Biochemist: Which surface of the target, the bacterial transcriptional repressor SdpR, does this nanobody cover? Here are the sequences.

Target: MARSPTTADAFAAIAEPRRREILGILAGGIGEAAERDVTWIVEELGWPQPQVSKHLGVLRKVGLVSVVRKGRRRMYSLNGEELRPVYEWVKAYERYWDHQLKRIKDRAEQMERESSLKERSSHSGRT

Starting binder: QVQLVESGGGLVQPGGSLRLSCAASRSISIFNVVGWYRQAPGKERESVASHSLFGYTEYADSVKGRFTISRDNAKNTVYLQMNSLKPEDTAVYYCTTRYFDSSDDSWGQGTQVTVSS

Structural biologist: It covers a helical patch around target R20 to A27, the adjoining loop from G28 to A33, and a helical stretch from G80 to V90. Both chains are numbered sequentially, without an antibody scheme. All structures and binding effects here are computed rather than measured. Each variant is compared with the reference, the best design so far.

Biochemist: How would binding shift with S27N, G35A and R98N? Binder S27 grazes target E94 and G35 grazes target I30, while R98, in CDR3, lies against I30 and hydrogen bonds to the backbone of target A27 and G29.

Structural biologist: It would probably weaken sharply, and no reliable complex emerges. Asparagine may be too short to reach the backbone that arginine holds, though the other replacements could contribute.

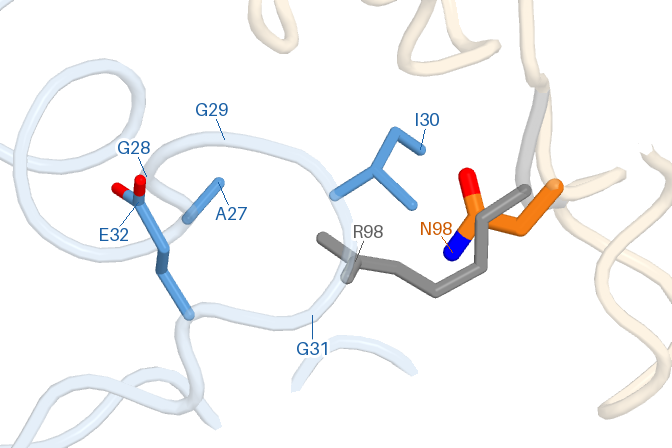
R98N laid onto the reference pose near target A27 to E32, with the old side chain gray, the new one orange and target residues blue. Here and below, any dashes link polar atoms that lie close in one sampled model; only those that persist from model to model count as bonds in the text.

Biochemist: Which way do L53R and D101E move affinity? Binder L53, in CDR2, rests on target A27, and D101 touches target E81 and forms a salt bridge with R84.

Structural biologist: Predicted affinity drops steeply, with no dependable pose. Arginine would bring charge into a nonpolar spot, and the longer glutamate might misalign the salt bridge.

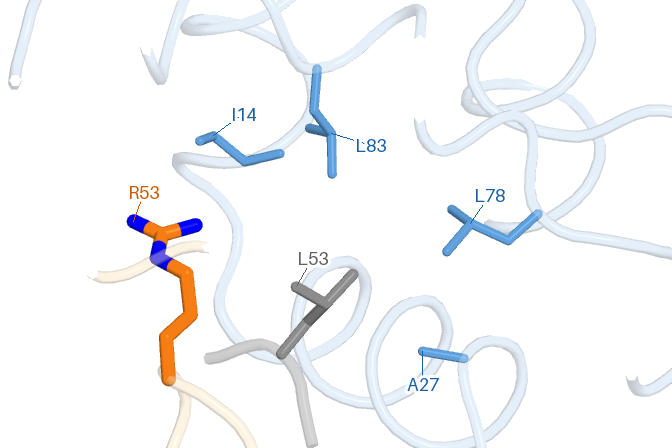
L53R laid onto the reference pose near target I14, A27, L78 and L83.

Biochemist: What consequence do V33W and T97G have? Binder V33, in CDR1, sits against target G29 and I30, and T97 just brushes I30.

Structural biologist: Modelled binding becomes much weaker, and the binder's placement is uncertain. Tryptophan may be too bulky beside this loop, and glycine could loosen the base of CDR3.

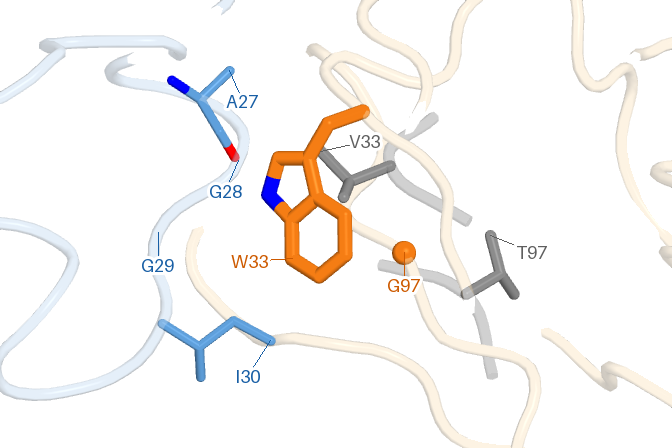
V33W and T97G beside target A27 to I30.

Biochemist: Do Y56K and D105A leave binding intact? Binder Y56 covers target G24 and I25 and hydrogen bonds to E44, while D105 touches target I30.

Structural biologist: No, the prediction is far worse and gives no trustworthy pose. Lysine could pair with target E44, but probably cannot replace a flat ring lying on the helix.

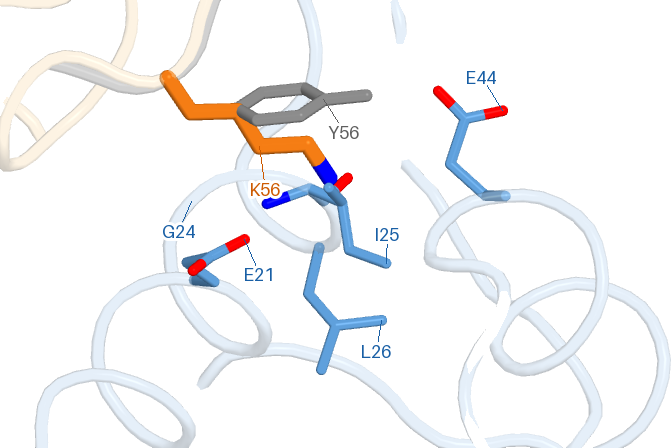
Y56K laid onto the reference pose near target E21, G24, I25 and E44.

Biochemist: How would binding respond to F31L and F54D? Binder F31 contacts target V86, Y87 and V90, and F54 nestles among target I14, R20, L23 and L83.

Structural biologist: It would likely weaken greatly, with no convincing complex. Even with target R20 nearby, aspartate seems poorly suited to such greasy surroundings, and leucine offers less surface than phenylalanine.

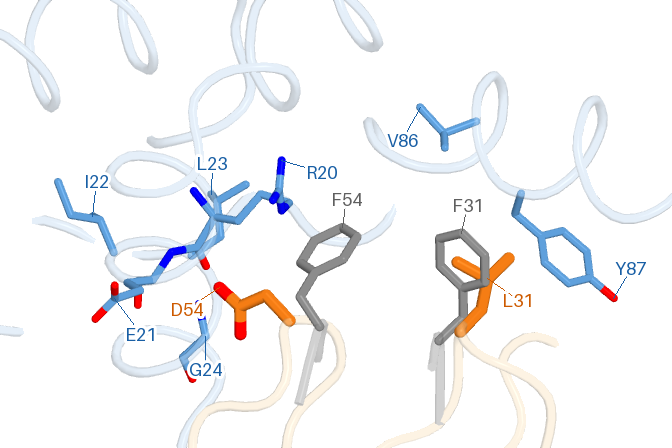
F54D and F31L laid onto the reference pose near target R20 to G24, V86 and Y87.

Biochemist: Where does affinity go with N32D and D105K? Binder N32 has no steady contact, and D105 lies against target I30.

Structural biologist: Upward in the prediction, so this becomes the reference. Binder D32 makes no lasting contact and K105 only skims target G31. Binder E58 gains a salt bridge to target R36, while several contacts go, including binder Y37's hydrogen bond to the target I30 backbone. Removing an acid near the target's acidic E32 may help, but the contacts don't clearly explain the gain.

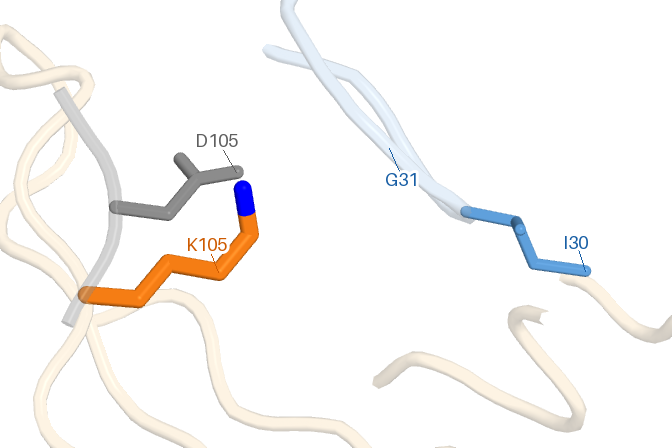
D105K beside target I30 and G31.

Biochemist: What follows from F54D, E58M and F100I? Binder F54 now touches target R20 and L23. Binder E58 hydrogen bonds to the target G29 backbone and pairs with R36, and F100 lies on target G80, L83 and Y87.

Structural biologist: Computed binding becomes far weaker, without a settled pose. Losing both aromatic rings plausibly strips away much of the hydrophobic contact, though methionine also gives up the polar bonds.

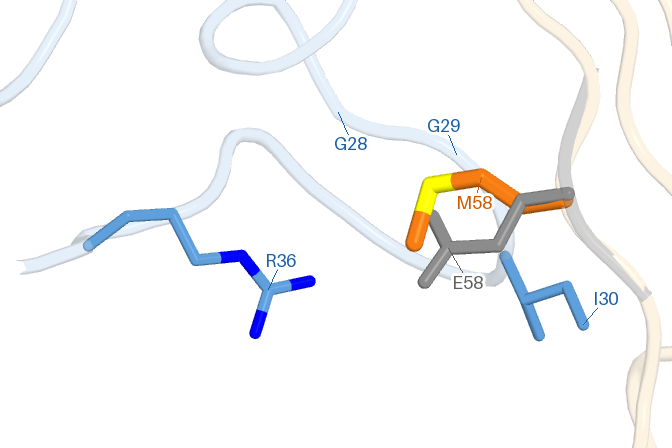
E58M laid onto the reference pose near target G28, G29, I30 and R36.

Biochemist: Does binding survive F31V and V33Y? Binder F31 meets target V86, Y87 and V90, and V33 now only grazes target G28 and G29.

Structural biologist: It is predicted to suffer badly, and no reliable pose appears. Valine may fall short of the helix, while tyrosine, like tryptophan earlier, may crowd the loop.

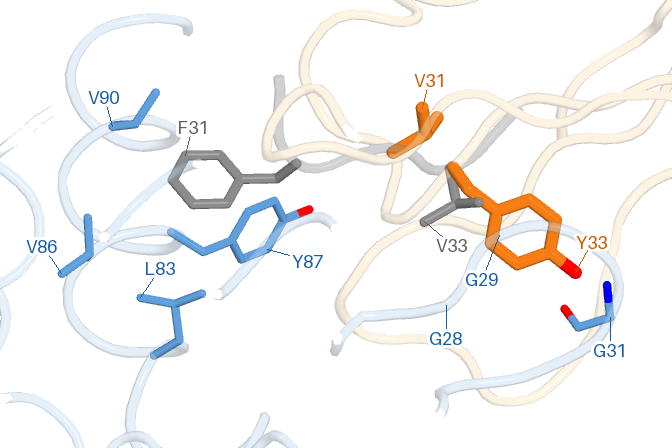
F31V and V33Y laid onto the reference pose near target G28, G29, V86, Y87 and V90.

Biochemist: How would S102G and K105H shift binding? Both are in CDR3, where S102 has no steady contact and K105 skims target G31.

Structural biologist: It would probably strengthen, and this variant becomes the reference. Neither new residue holds a contact, but binder F100 regains target R84, while binder Y99 loses target Y87. Glycine might let CDR3 settle differently, so any benefit seems indirect.

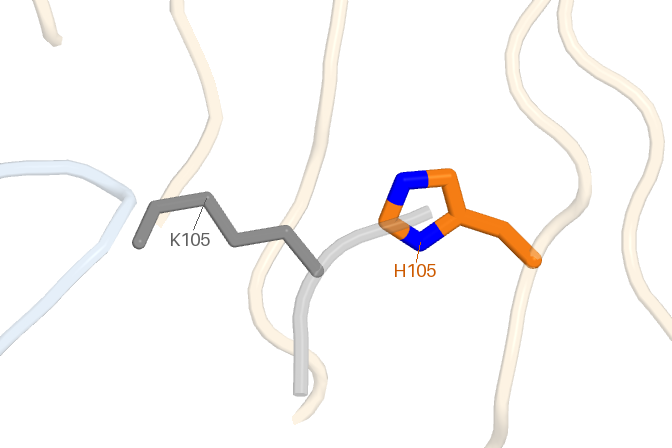
K105H, with the earlier binder laid onto the variant's pose and no target residue close enough to draw.

Biochemist: In which direction do F31L and L53I push affinity? Binder F31 still meets target V86, Y87 and V90, and L53 touches target L23, A27 and L83.

Structural biologist: Downward in the model, so the reference stays. Binder L31 trades target V90 for L83, I53 keeps target L23 and A27 but loses L83, and binder R98 loses its bond to target G29. Shape apparently matters here as well as hydrophobicity.

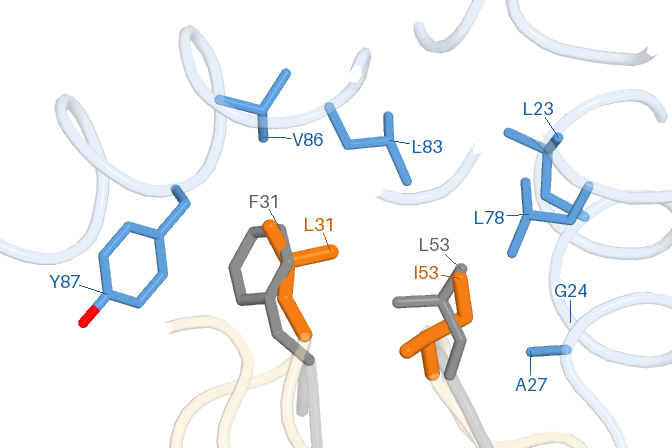
L53I and F31L near target L23, A27, L83, V86 and Y87.

Biochemist: What do Y56G and F100W do to binding? Binder Y56 covers target G24 and I25 and bonds to E44, and F100 fits against target G80, L83, R84 and Y87.

Structural biologist: Predicted binding becomes much weaker, with no credible placement. Glycine removes both the ring and its hydrogen bond, and tryptophan may overfill the phenylalanine's site. Either could be responsible.

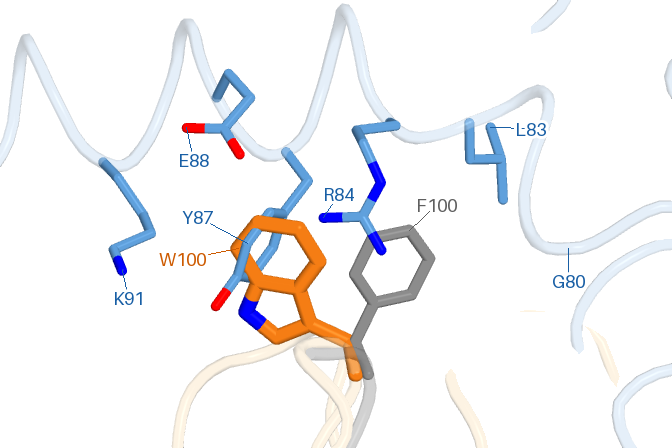
F100W laid onto the reference pose near target G80, L83, R84 and Y87.

Biochemist: Is binding preserved with F31L and V33P? Binder F31 lies on target V86, Y87 and V90, and V33 on target I30.

Structural biologist: No, it is expected to fall sharply, and the pose is unresolved. F31L still gave a defined complex alongside L53I, so suspicion falls on proline, which may distort CDR1.

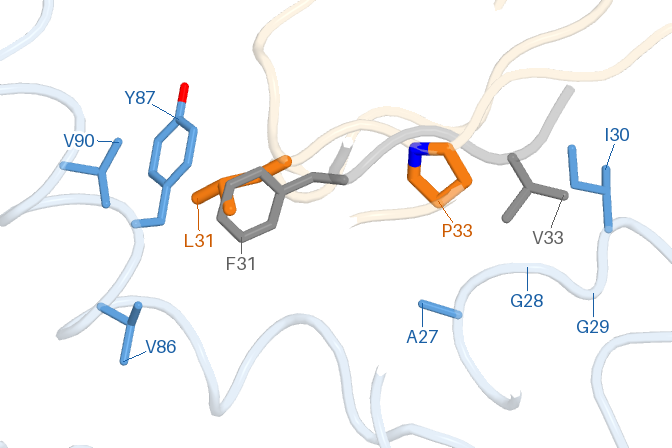
F31L and V33P near target A27 to I30, V86, Y87 and V90.

Biochemist: How would binding change with Y99L and S103R? Neither CDR3 residue has a steady target contact in this reference.

Structural biologist: It would probably strengthen, and both replacements carry forward. Binder L99 settles against target Y87, and R103 lies along target R84 despite their like charges. The added packing may outweigh that repulsion, perhaps helped by the nearby acidic target E81.

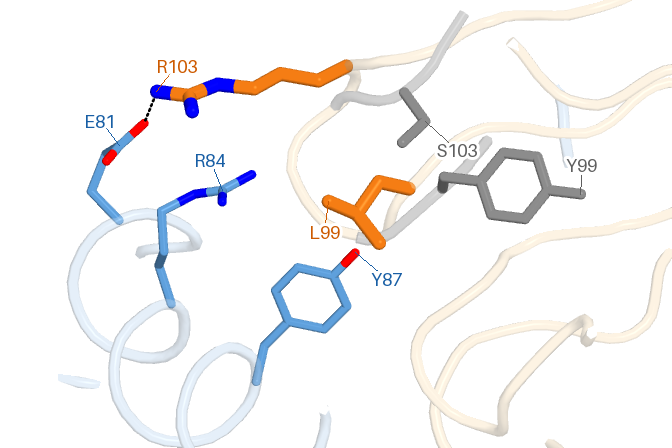
S103R and Y99L near target E81, R84 and Y87, with the earlier binder laid onto the variant's pose.

Biochemist: Which way does affinity move with F54Y and Y56A? Binder F54 touches target I14, R20 and L23, while Y56 contacts target G24 and I25 and bonds to E44.

Structural biologist: Predicted affinity drops a long way, with no dependable complex. Alanine again removes the ring at binder position 56, and the added hydroxyl at 54 may lack room or a partner.

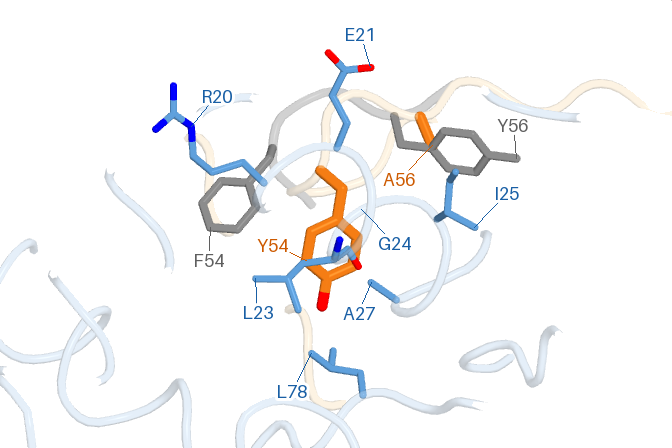
F54Y and Y56A laid onto the reference pose near target R20, L23, G24 and I25.

Biochemist: What is the effect of S27R, E58L and T97S? Binder S27 grazes target E94, E58 hydrogen bonds to the target G29 backbone, and T97 has no steady contact.

Structural biologist: Modelled binding becomes stronger, giving a new reference. Binder L58 rests on target G28, R27 brushes target D98, and S97 makes no lasting contact. Binder Y37, S52 and Y56 gain packing with target G31, G24 and E21, respectively. Shedding an acid and adding a base may suit the acidic residues around this site, though no replacement can be credited alone.

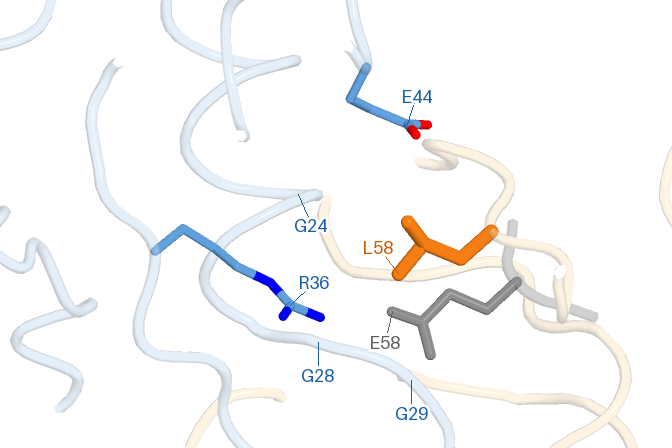
E58L near target G24, G28, G29, R36 and E44.

Biochemist: Do L58E, R98Y and L99V leave binding intact? Binder L58 rests on target G28, R98 bonds to the backbone of target A27 and G29, and L99 touches target Y87.

Structural biologist: No, predicted binding is badly impaired, and the pose is unreliable. Earlier references accommodated glutamate at binder position 58, so losing the arginine's backbone bonds seems the likelier cause. Valine may also be too short.

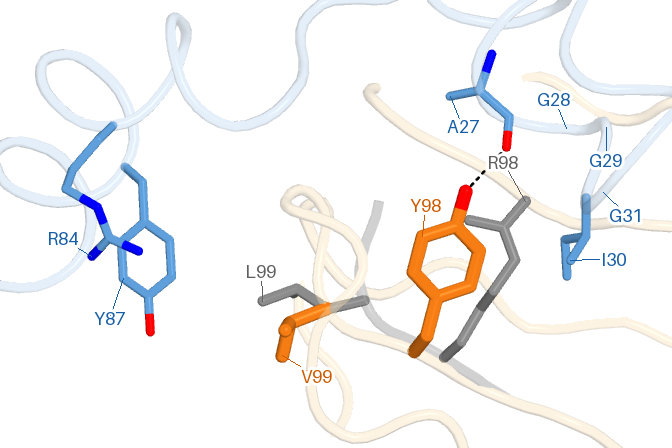
R98Y and L99V near target A27 to G31, R84 and Y87.

Biochemist: How would binding shift on restoring the starting residues with R27S and L99Y? Binder R27 brushes target D98, and L99 lies against target Y87.

Structural biologist: It would likely weaken, so the reference holds. Binder S27 has no steady contact, and Y99 only grazes target Y87. Binder V33, Y37 and L53 lose target I30, G31 and L83, respectively. Leucine may seat CDR3 better, or the arginine's charge may help.

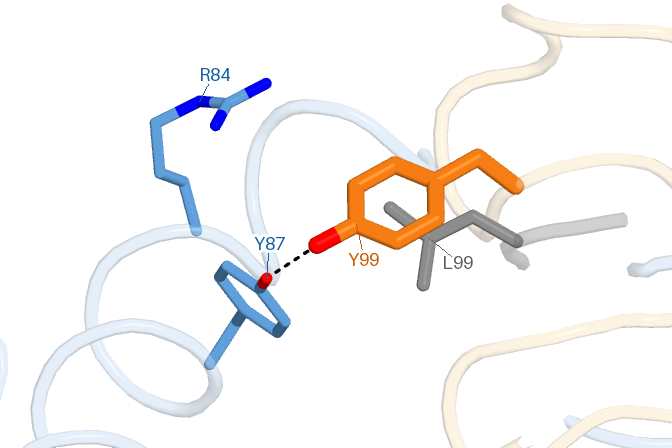
L99Y beside target R84 and Y87.

Biochemist: Where do L58H and T96V take affinity? Binder L58 contacts target G28, and T96 contacts target I30.

Structural biologist: Downward in the prediction, and neither is kept. Binder H58 touches target G28 and G29 and hydrogen bonds to the G28 backbone, while V96 keeps target I30. However, binder V33, S52 and Y56 lose packing with target G29, G24 and L45, respectively. The new bond may come at the cost of the surrounding fit.

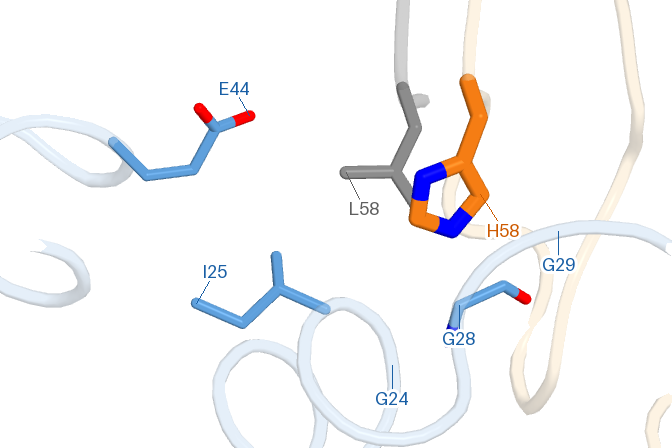
L58H near target G24, I25, G28, G29 and E44.

Biochemist: Which design comes out best overall, and what does this target want?

Structural biologist: The design carrying S27R, N32D, E58L, T97S, Y99L, S102G, S103R and D105H has a confidently modelled interface and far better predicted binding than the start.

Final binder: QVQLVESGGGLVQPGGSLRLSCAASRRISIFDVVGWYRQAPGKERESVASHSLFGYTLYADSVKGRFTISRDNAKNTVYLQMNSLKPEDTAVYYCTSRLFDGRDHSWGQGTQVTVSS

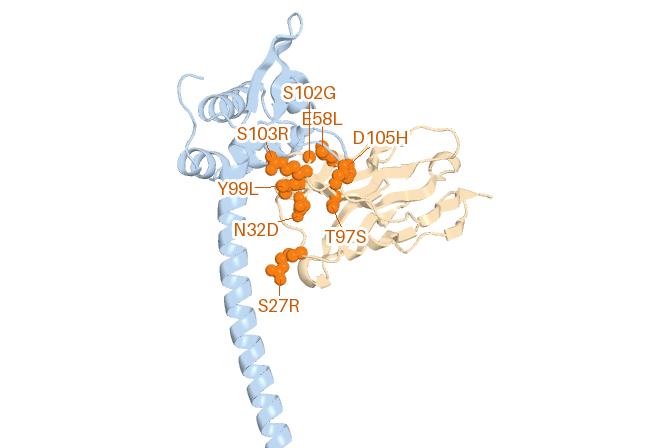
The whole final complex, with the target pale blue, the binder pale orange and side chains that differ from the start as orange spheres.

Since replacements always came in groups, preferences at single positions are inferences. The predictions favor keeping binder F31, L53, F54 and F100 on the hydrophobic surface around target L23, L83 and Y87, with Y56 lying on target G24 and I25 and bonding to E44. Along the target's glycine-rich loop, they favor backbone hydrogen bonds from binder S52 and R98, a compact valine at binder position 33 and leucine at 58. In CDR3, they favor L99 against target Y87, and D101 and R103, which in the final model form salt bridges with target R84 and E81, respectively. They argue against charge at binder positions 53 and 54, bulky rings or proline at 33, and replacing R98 or the aromatic residues at 31, 54, 56 and 100.